The target was a DUF6377 domain-containing protein from Bacteroidota, or possibly one domain of it. Its site was a mostly helical surface, with phenylalanines, leucines and isoleucines bordered by polar and charged residues.

Target sequence: MNRKIKSGQTADLLKLTSKTVDSNQELRELYQNFDQAFLKIYPTFIQQFNLLLRPDERYAVDPDRNLNQELRVFALIKLGIKDTNKIATFLHYTPRTVYNYRSKVKSKALESDEYFEERVKQVCSDSF

Starting minibinder, 93 residues: DDDEDEDDEDEEEEELEEALEGNSPRSILLNQMRIYIVMLLKAPDKAAAEEIFEVLMEMFIRAVATSDDEEVFEEELEIFMKAMRIFMKKINQ

Modelled complex:
Amino acid sequence: MNRKIKSGQTADLLKLTSKTVDSNQELRELYQNFDQAFLKIYPTFIQQFNLLLRPDERYAVDPDRNLNQELRVFALIKLGIKDTNKIATFLHYTPRTVYNYRSKVKSKALESDEYFEERVKQVCSDSF
Amino acid sequence: DDDEDEDDEDEEEEELEEALEGNSPRSILLNQMRIYIVMLLKAPDKAAAEEIFEVLMEMFIRAVATSDDEEVFEEELEIFMKAMRIFMKKINQ
């Protein structure tokens, strides 16, 4: 069953080797696909998310439609996923990393209160 | 453009977090597909829907290809059939 990794072309390679040898390539594809899909739905997400933050803490707006690691956590929150473990599982982060990102980014907010993530869910909404 | 589509989207978002369980490779792939169904529902135009559905199709192919038991991809098929119905509605609007 152990065969050389081929660029995602066989099931046997995906089952065994993608977890050990091609993991970084699969992660890059996961992130690129997610970032591009999410930003097609919400093309101004980063700009509008930045309005929740103090000016000196804002994220660069990437013209190539990429989210950074912290922003991916909040993209999932925008999509309705709030459980730290479930976010970590999707992104292949640890739960501790997700927790730290949520706390760190909240500390950058103009209003660092219990409603911060609810305000994130309202970013790019048409109306209330 | 009708109320049924909006109701489906709201219900799918609330059911999404409850459905996202498990840490096995199969559960992880299923959960990825579920998140992409939510994104497909939110796609603003046909081009976005096509791009998102293409990723969903690749995920389904990978799910089938990694199944040890050909009869045991029933849940993956159900999720993909749901994705297909949503996609067809988007393309036909």

All structures were predicted, and each effect came from comparing modelled interfaces, with nothing measured. At the start, the binder's second helix laid Ile35, Tyr36 and Met39 across the hydrophobic patch. Its first helix met target Ile81, and its third supplied a salt bridge from Glu51 to target Lys40. Every substitution was made in the binder, on the best design so far, called the parent sequence.

The first design changed Lys42 to Met and Thr66 to Trp, and came out far behind in the prediction. Lys42, in helix 2, had rested against target Ile41 and Leu79, while Thr66 in helix 3 had no regular partner. The model could not place the variant reliably, and neither substitution could be blamed alone.

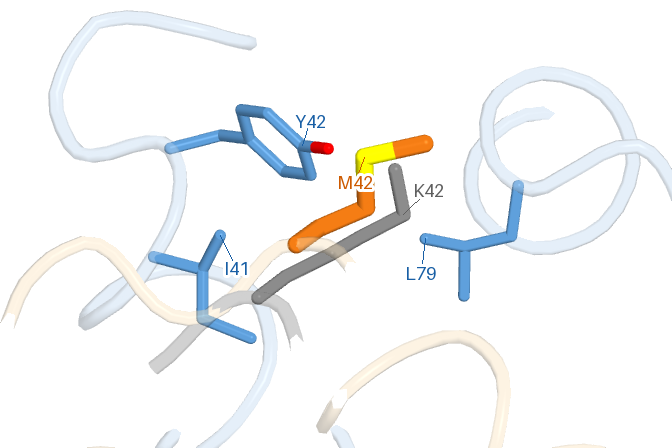
Lys42 to Met, with the old side chain gray, the new one orange, and target Ile41, Tyr42 and Leu79 blue. Throughout, dashed lines are the polar contacts of just the one model drawn; the description keeps to bonds found in a majority of the models.

Tyr36 to Leu with Pro44 to Ile was much less likely to bind, by the model. Tyr36 had touched target Phe90 and hydrogen-bonded to the backbone of target Phe34, and Pro44, in a loop, had met target Ile41. No dependable binding arrangement remained, perhaps for want of the aromatic ring or the proline's stiffness.

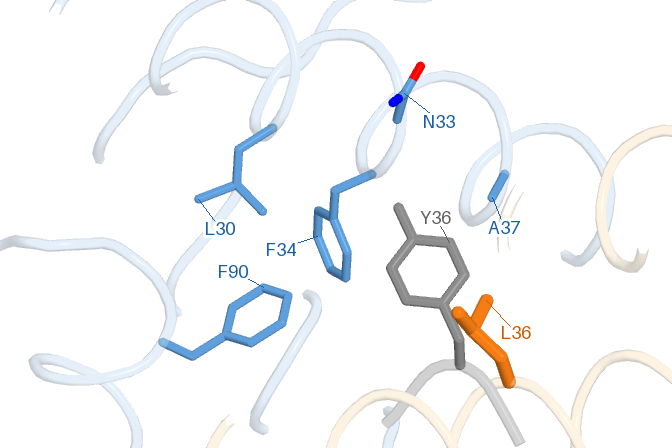
Tyr36 to Leu, overlaid on the earlier pose near target Phe34 and Phe90.

Met39 to Leu was predicted to bind more weakly. The methionine had reached target Phe34, Ala37, Phe38, Ile41 and Leu79. Leucine missed Ala37 and Phe38, and binder Ile52 also left target Ile41. A shorter, branched side chain probably fitted this hollow less well than flexible methionine.

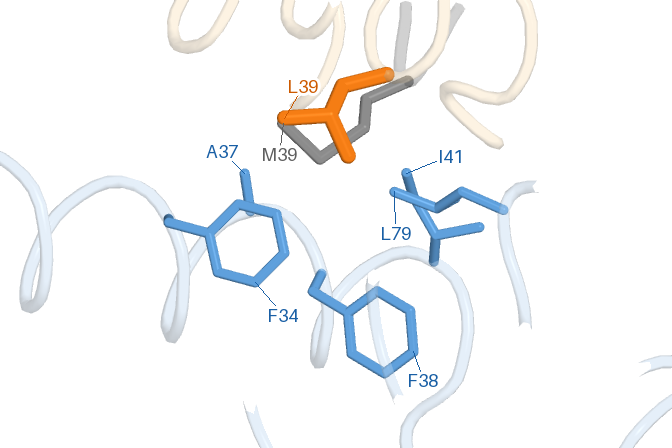
Met39 to Leu among target Phe34, Ala37, Phe38, Ile41 and Leu79.

Glu17 to Tyr with Tyr36 to His was expected to be a far weaker binder. Glu17, in helix 1, had lain against target Ile81, Lys82 and Lys86 and hydrogen-bonded to the nearby target backbone. Neither new residue held a contact, and the binder shifted, drawing its Ile28 off target Thr89 and its Ile35 off target Leu76 and Ile81.

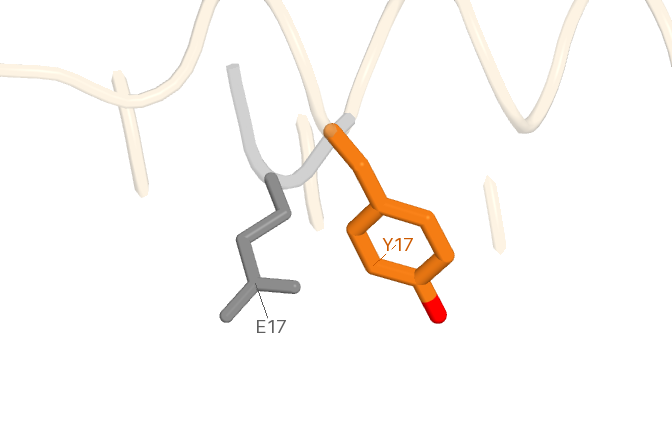
Glu17 to Tyr, with the old binder overlaid on the new pose and no target residue close enough to draw.

Asn23 to Val, in the loop before helix 2, was predicted to be very harmful. Both residues only grazed target Thr89, so the contacts did not explain it. Asparagine may allow a turn that branched valine adopts poorly.

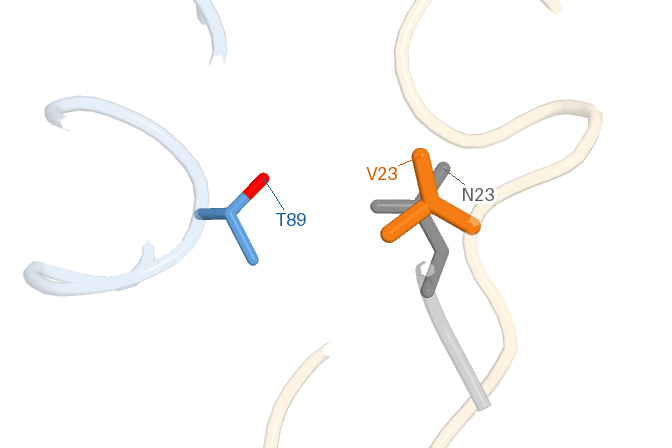
Asn23 to Val beside target Thr89.

Glu17 to Lys came out about level in the prediction. Lysine gave up the hydrogen bonds to the backbone of target Lys82 and Asp83, formed one to that of target Leu79, and lay against target Gly80 and Ile81. Removing a negative charge near target Asp83 may have offset the losses. The substitution was not kept.

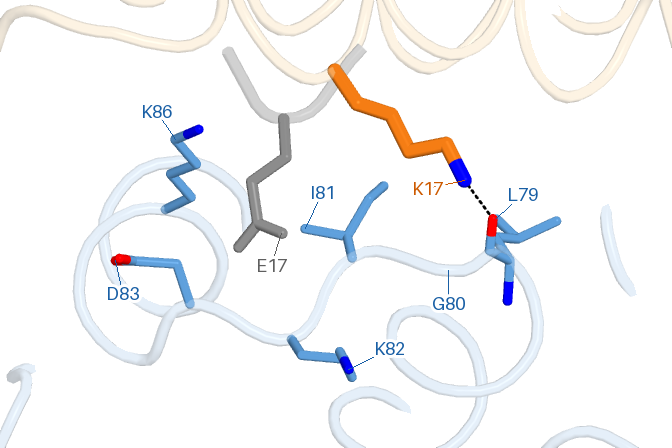
Glu17 to Lys near target Leu79, Gly80, Ile81 and Asp83.

Ala65 to Gly was predicted to be harmless but no help, and was also set aside. Neither residue at this helix 3 position made lasting contact with the target.

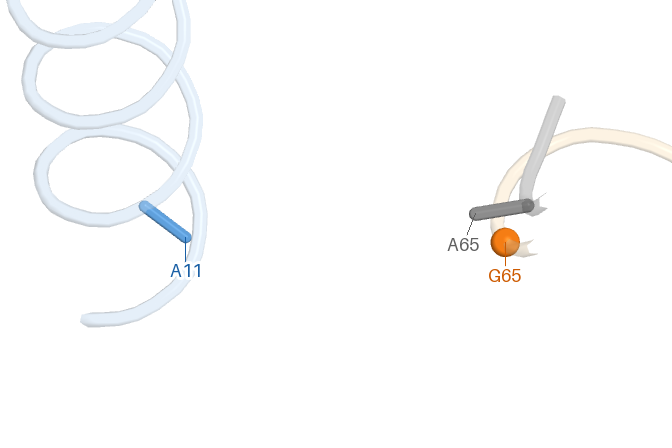
Ala65 to Gly, shown with target Ala11.

Changing Tyr36 to Ser and Pro44 to Ala put the design far behind in the prediction. The model found no convincing placement for it. Small replacements at these two positions thus fared as poorly as the branched ones had, though the pairing again hid which loss mattered.

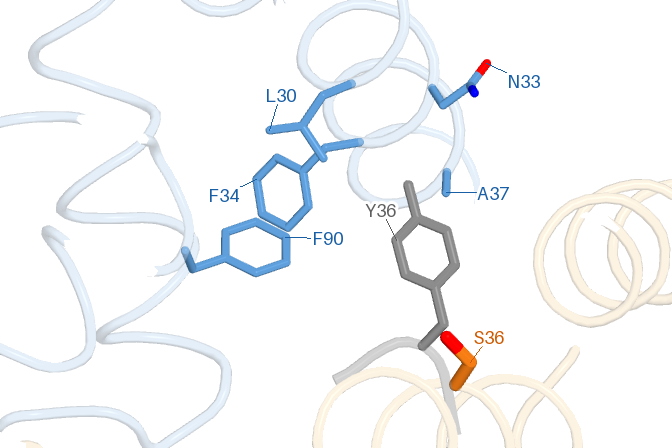
Tyr36 to Ser, overlaid on the earlier pose near target Phe34 and Phe90.

Glu17 to Trp with Met39 to Leu was expected to be a weaker binder. Tryptophan met target Gly80 and Ile81, leucine lacked methionine's contacts with target Phe34 and Ala37, and the binder moved, its Ile35 leaving target Ile81. Since Leu39 had been unfavorable alone, the tryptophan's own effect was unclear.

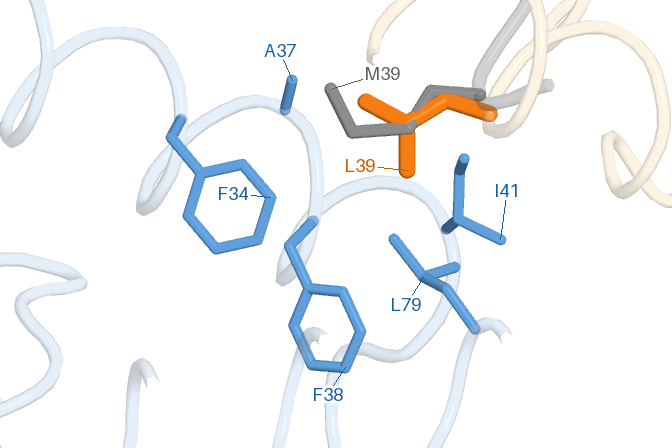
Met39 to Leu with target Phe34, Ala37, Phe38, Ile41 and Leu79.

By the model, Lys42 to Phe with Ala48 to Leu made binding much less likely. Lys42 had lain on target Ile41 and Leu79, and Ala48 in helix 3 against target Lys40. The bulkier pair may have crowded this edge, but the predicted complex was too uncertain to tell.

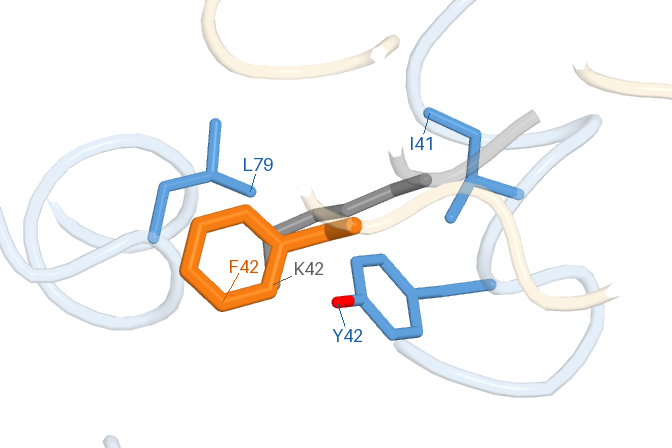
Lys42 to Phe near target Ile41, Tyr42 and Leu79.

Glu17 to Leu with Val38 to Ile came out ahead in the prediction. Leu17 traded glutamate's hydrogen bonds for packing against target Gly80 and Ile81, with no like charge left beside target Asp83. Position 38, in helix 2, only brushed target Leu79 before and after. The contacts changed mainly at position 17, but neither substitution was tested alone. Both entered the parent sequence.

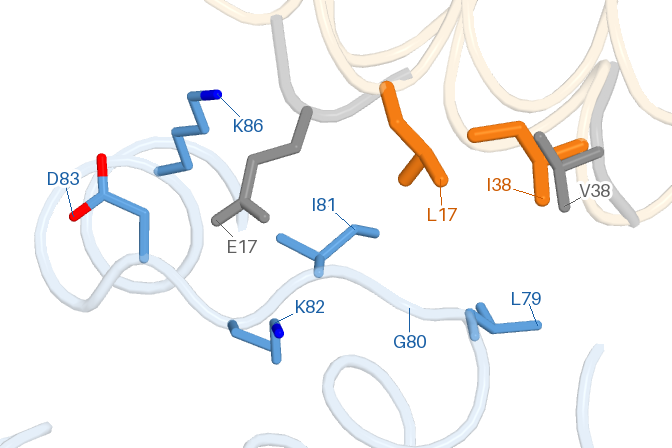
Glu17 to Leu and Val38 to Ile near target Leu79, Gly80, Ile81 and Asp83.

Thr66 to Arg left predicted binding about the same. The longer side chain just reached target Glu26, apparently too fleetingly for the opposite charges to help, and it was not carried forward.

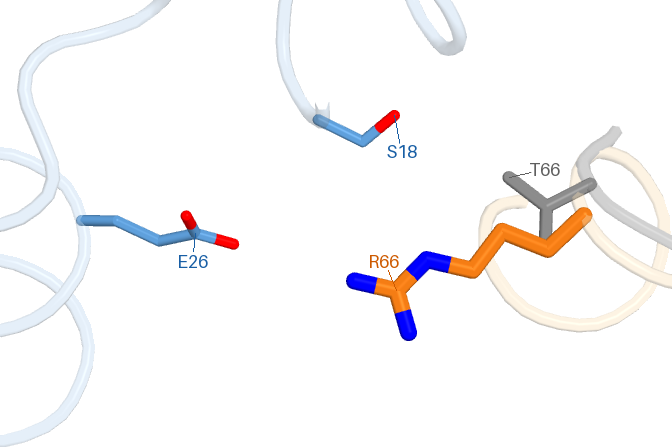
Thr66 to Arg near target Ser18 and Glu26, with the old binder overlaid on the new pose.

Tyr36 to Phe was predicted to bind more tightly. Removing the hydroxyl cost a hydrogen bond, but the ring kept target Phe90 and now also lay against target Asn33 and Phe34. A plain ring probably suited this largely nonpolar spot better. Binder Asn23, Pro25 and Gln32 gained contacts with target Asn85, Thr89 and Leu30 respectively, while binder Ile28 and Ile52 left target Thr89 and Ile41. This design became the parent sequence.

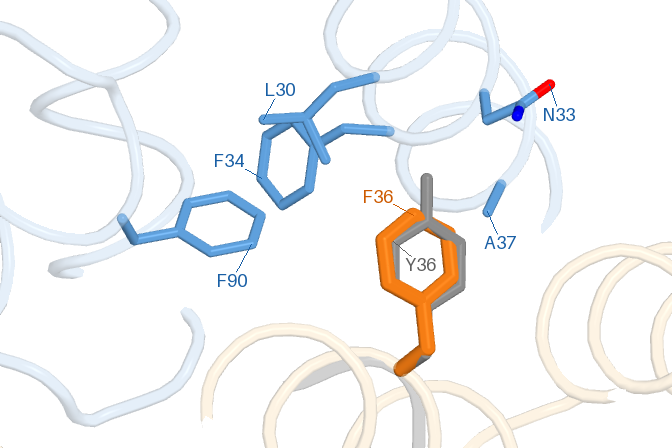
Tyr36 to Phe near target Asn33, Phe34 and Phe90, with the old binder overlaid on the new pose.

Glu15 to Trp with Val72 to Phe fell behind in the prediction. These positions, in helices 1 and 4, engaged the target neither before nor after, so their own contacts offered no explanation. Elsewhere, binder Asn23 and Pro25 lost their contacts with target Asn85 and Thr89.

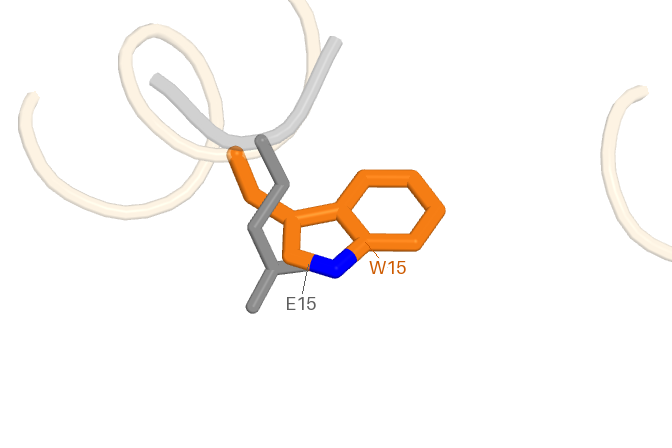
Glu15 to Trp, with no target residue near enough to show.

Gly22 to Pro with Glu50 to Lys was predicted to bind far more weakly. Proline settled against target Asn85 and Lys86, which glycine had only skimmed, but the neighboring binder Asn23 and Pro25 contacts disappeared. Position 50, in helix 3, stayed out of the interface. Proline may have distorted the loop, although the charge reversal could also have contributed.

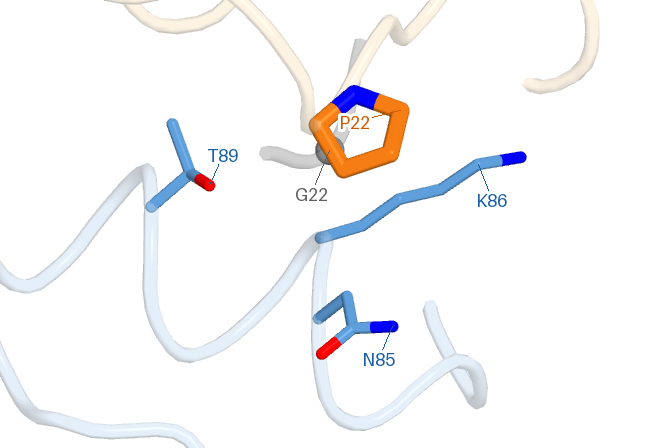
Gly22 to Pro beside target Asn85, Lys86 and Thr89.

Met39 to Leu, tried on the updated parent sequence, was again predicted to be harmful. Leucine retained target Phe38 this time but still missed target Ala37. Binder Leu17 slipped off target Gly80, and the loop contacts of binder Asn23 and Pro25 were lost. Hydrophobicity alone seemed insufficient without methionine's reach.

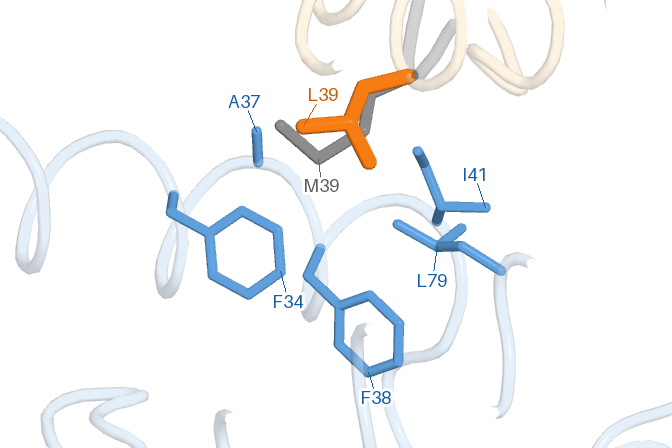
Met39 to Leu beside target Phe34, Ala37, Phe38, Ile41 and Leu79.

Leu20 to Asp was expected to give a much weaker binder. This loop leucine had leaned on target Ile81 and Lys86, its backbone hydrogen-bonding to the lysine. Aspartate held no contact, although binder Leu17 and Glu21 picked up target Lys86. A short, charged side chain was presumably a poor cover for target Ile81, even with a positive charge nearby.

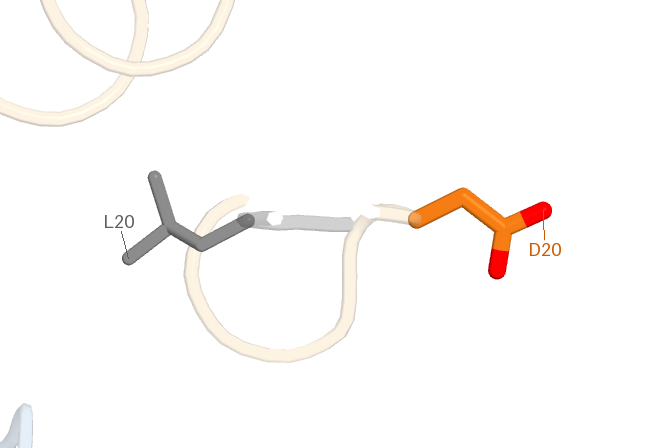
Leu20 to Asp, with the old binder overlaid on the new pose and no target residue within drawing range.

Glu14 to Arg with Gln32 to Ser was less likely to bind, by the model. Position 14, in helix 1, had no consistent partner. In helix 2, serine kept target Phe90 but fell short of target Leu30, and binder Asn23 and Pro25 again disengaged. The shorter side chain was a plausible cause, though it was not isolated.

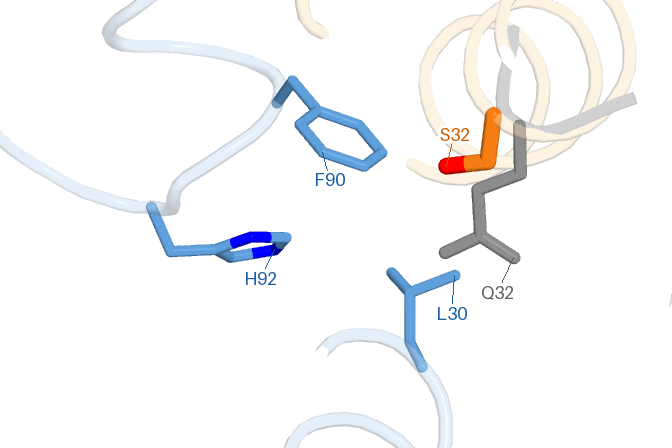
Gln32 to Ser near target Leu30, Phe90 and His92.

The best design overall carried Glu17 to Leu, Val38 to Ile and Tyr36 to Phe. It came out far ahead of the start in the prediction, with a confidently modelled interface.

Final sequence: DDDEDEDDEDEEEEELLEALEGNSPRSILLNQMRIFIIMLLKAPDKAAAEEIFEVLMEMFIRAVATSDDEEVFEEELEIFMKAMRIFMKKINQ

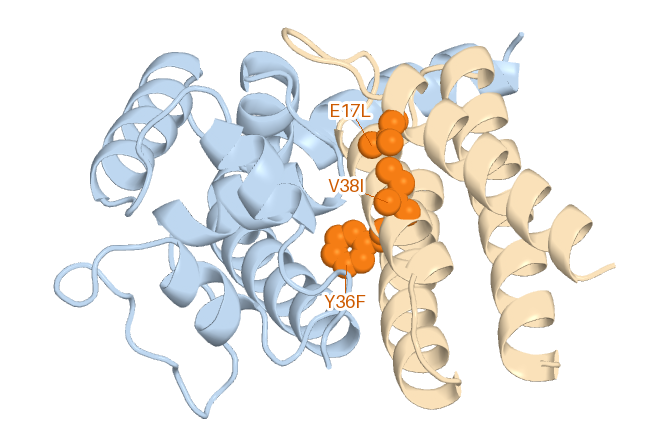
The final complex, with the target pale blue, the binder pale orange, and the side chains that differ from the start as orange spheres.

For this target, the predictions favored a nonpolar face on binder helix 2: phenylalanine at 36 against target Phe34 and Phe90, flexible methionine at 39 reaching target Ala37 and its hydrophobic neighbors, and Ile35, never varied, on target Leu76 and Ile81. They also favored leucine at binder position 20 over target Ile81. Position 17 was more permissive, tolerating lysine and carrying leucine in the best design. On weaker evidence from paired substitutions, they favored keeping binder Gly22, Gln32, Lys42, Pro44 and Ala48 around the rim. The clearest things to avoid were leucine at 39, aspartate at 20 and valine at 23, and every design without a six-membered aromatic ring at 36 also fell far behind in the prediction, though always alongside a second substitution.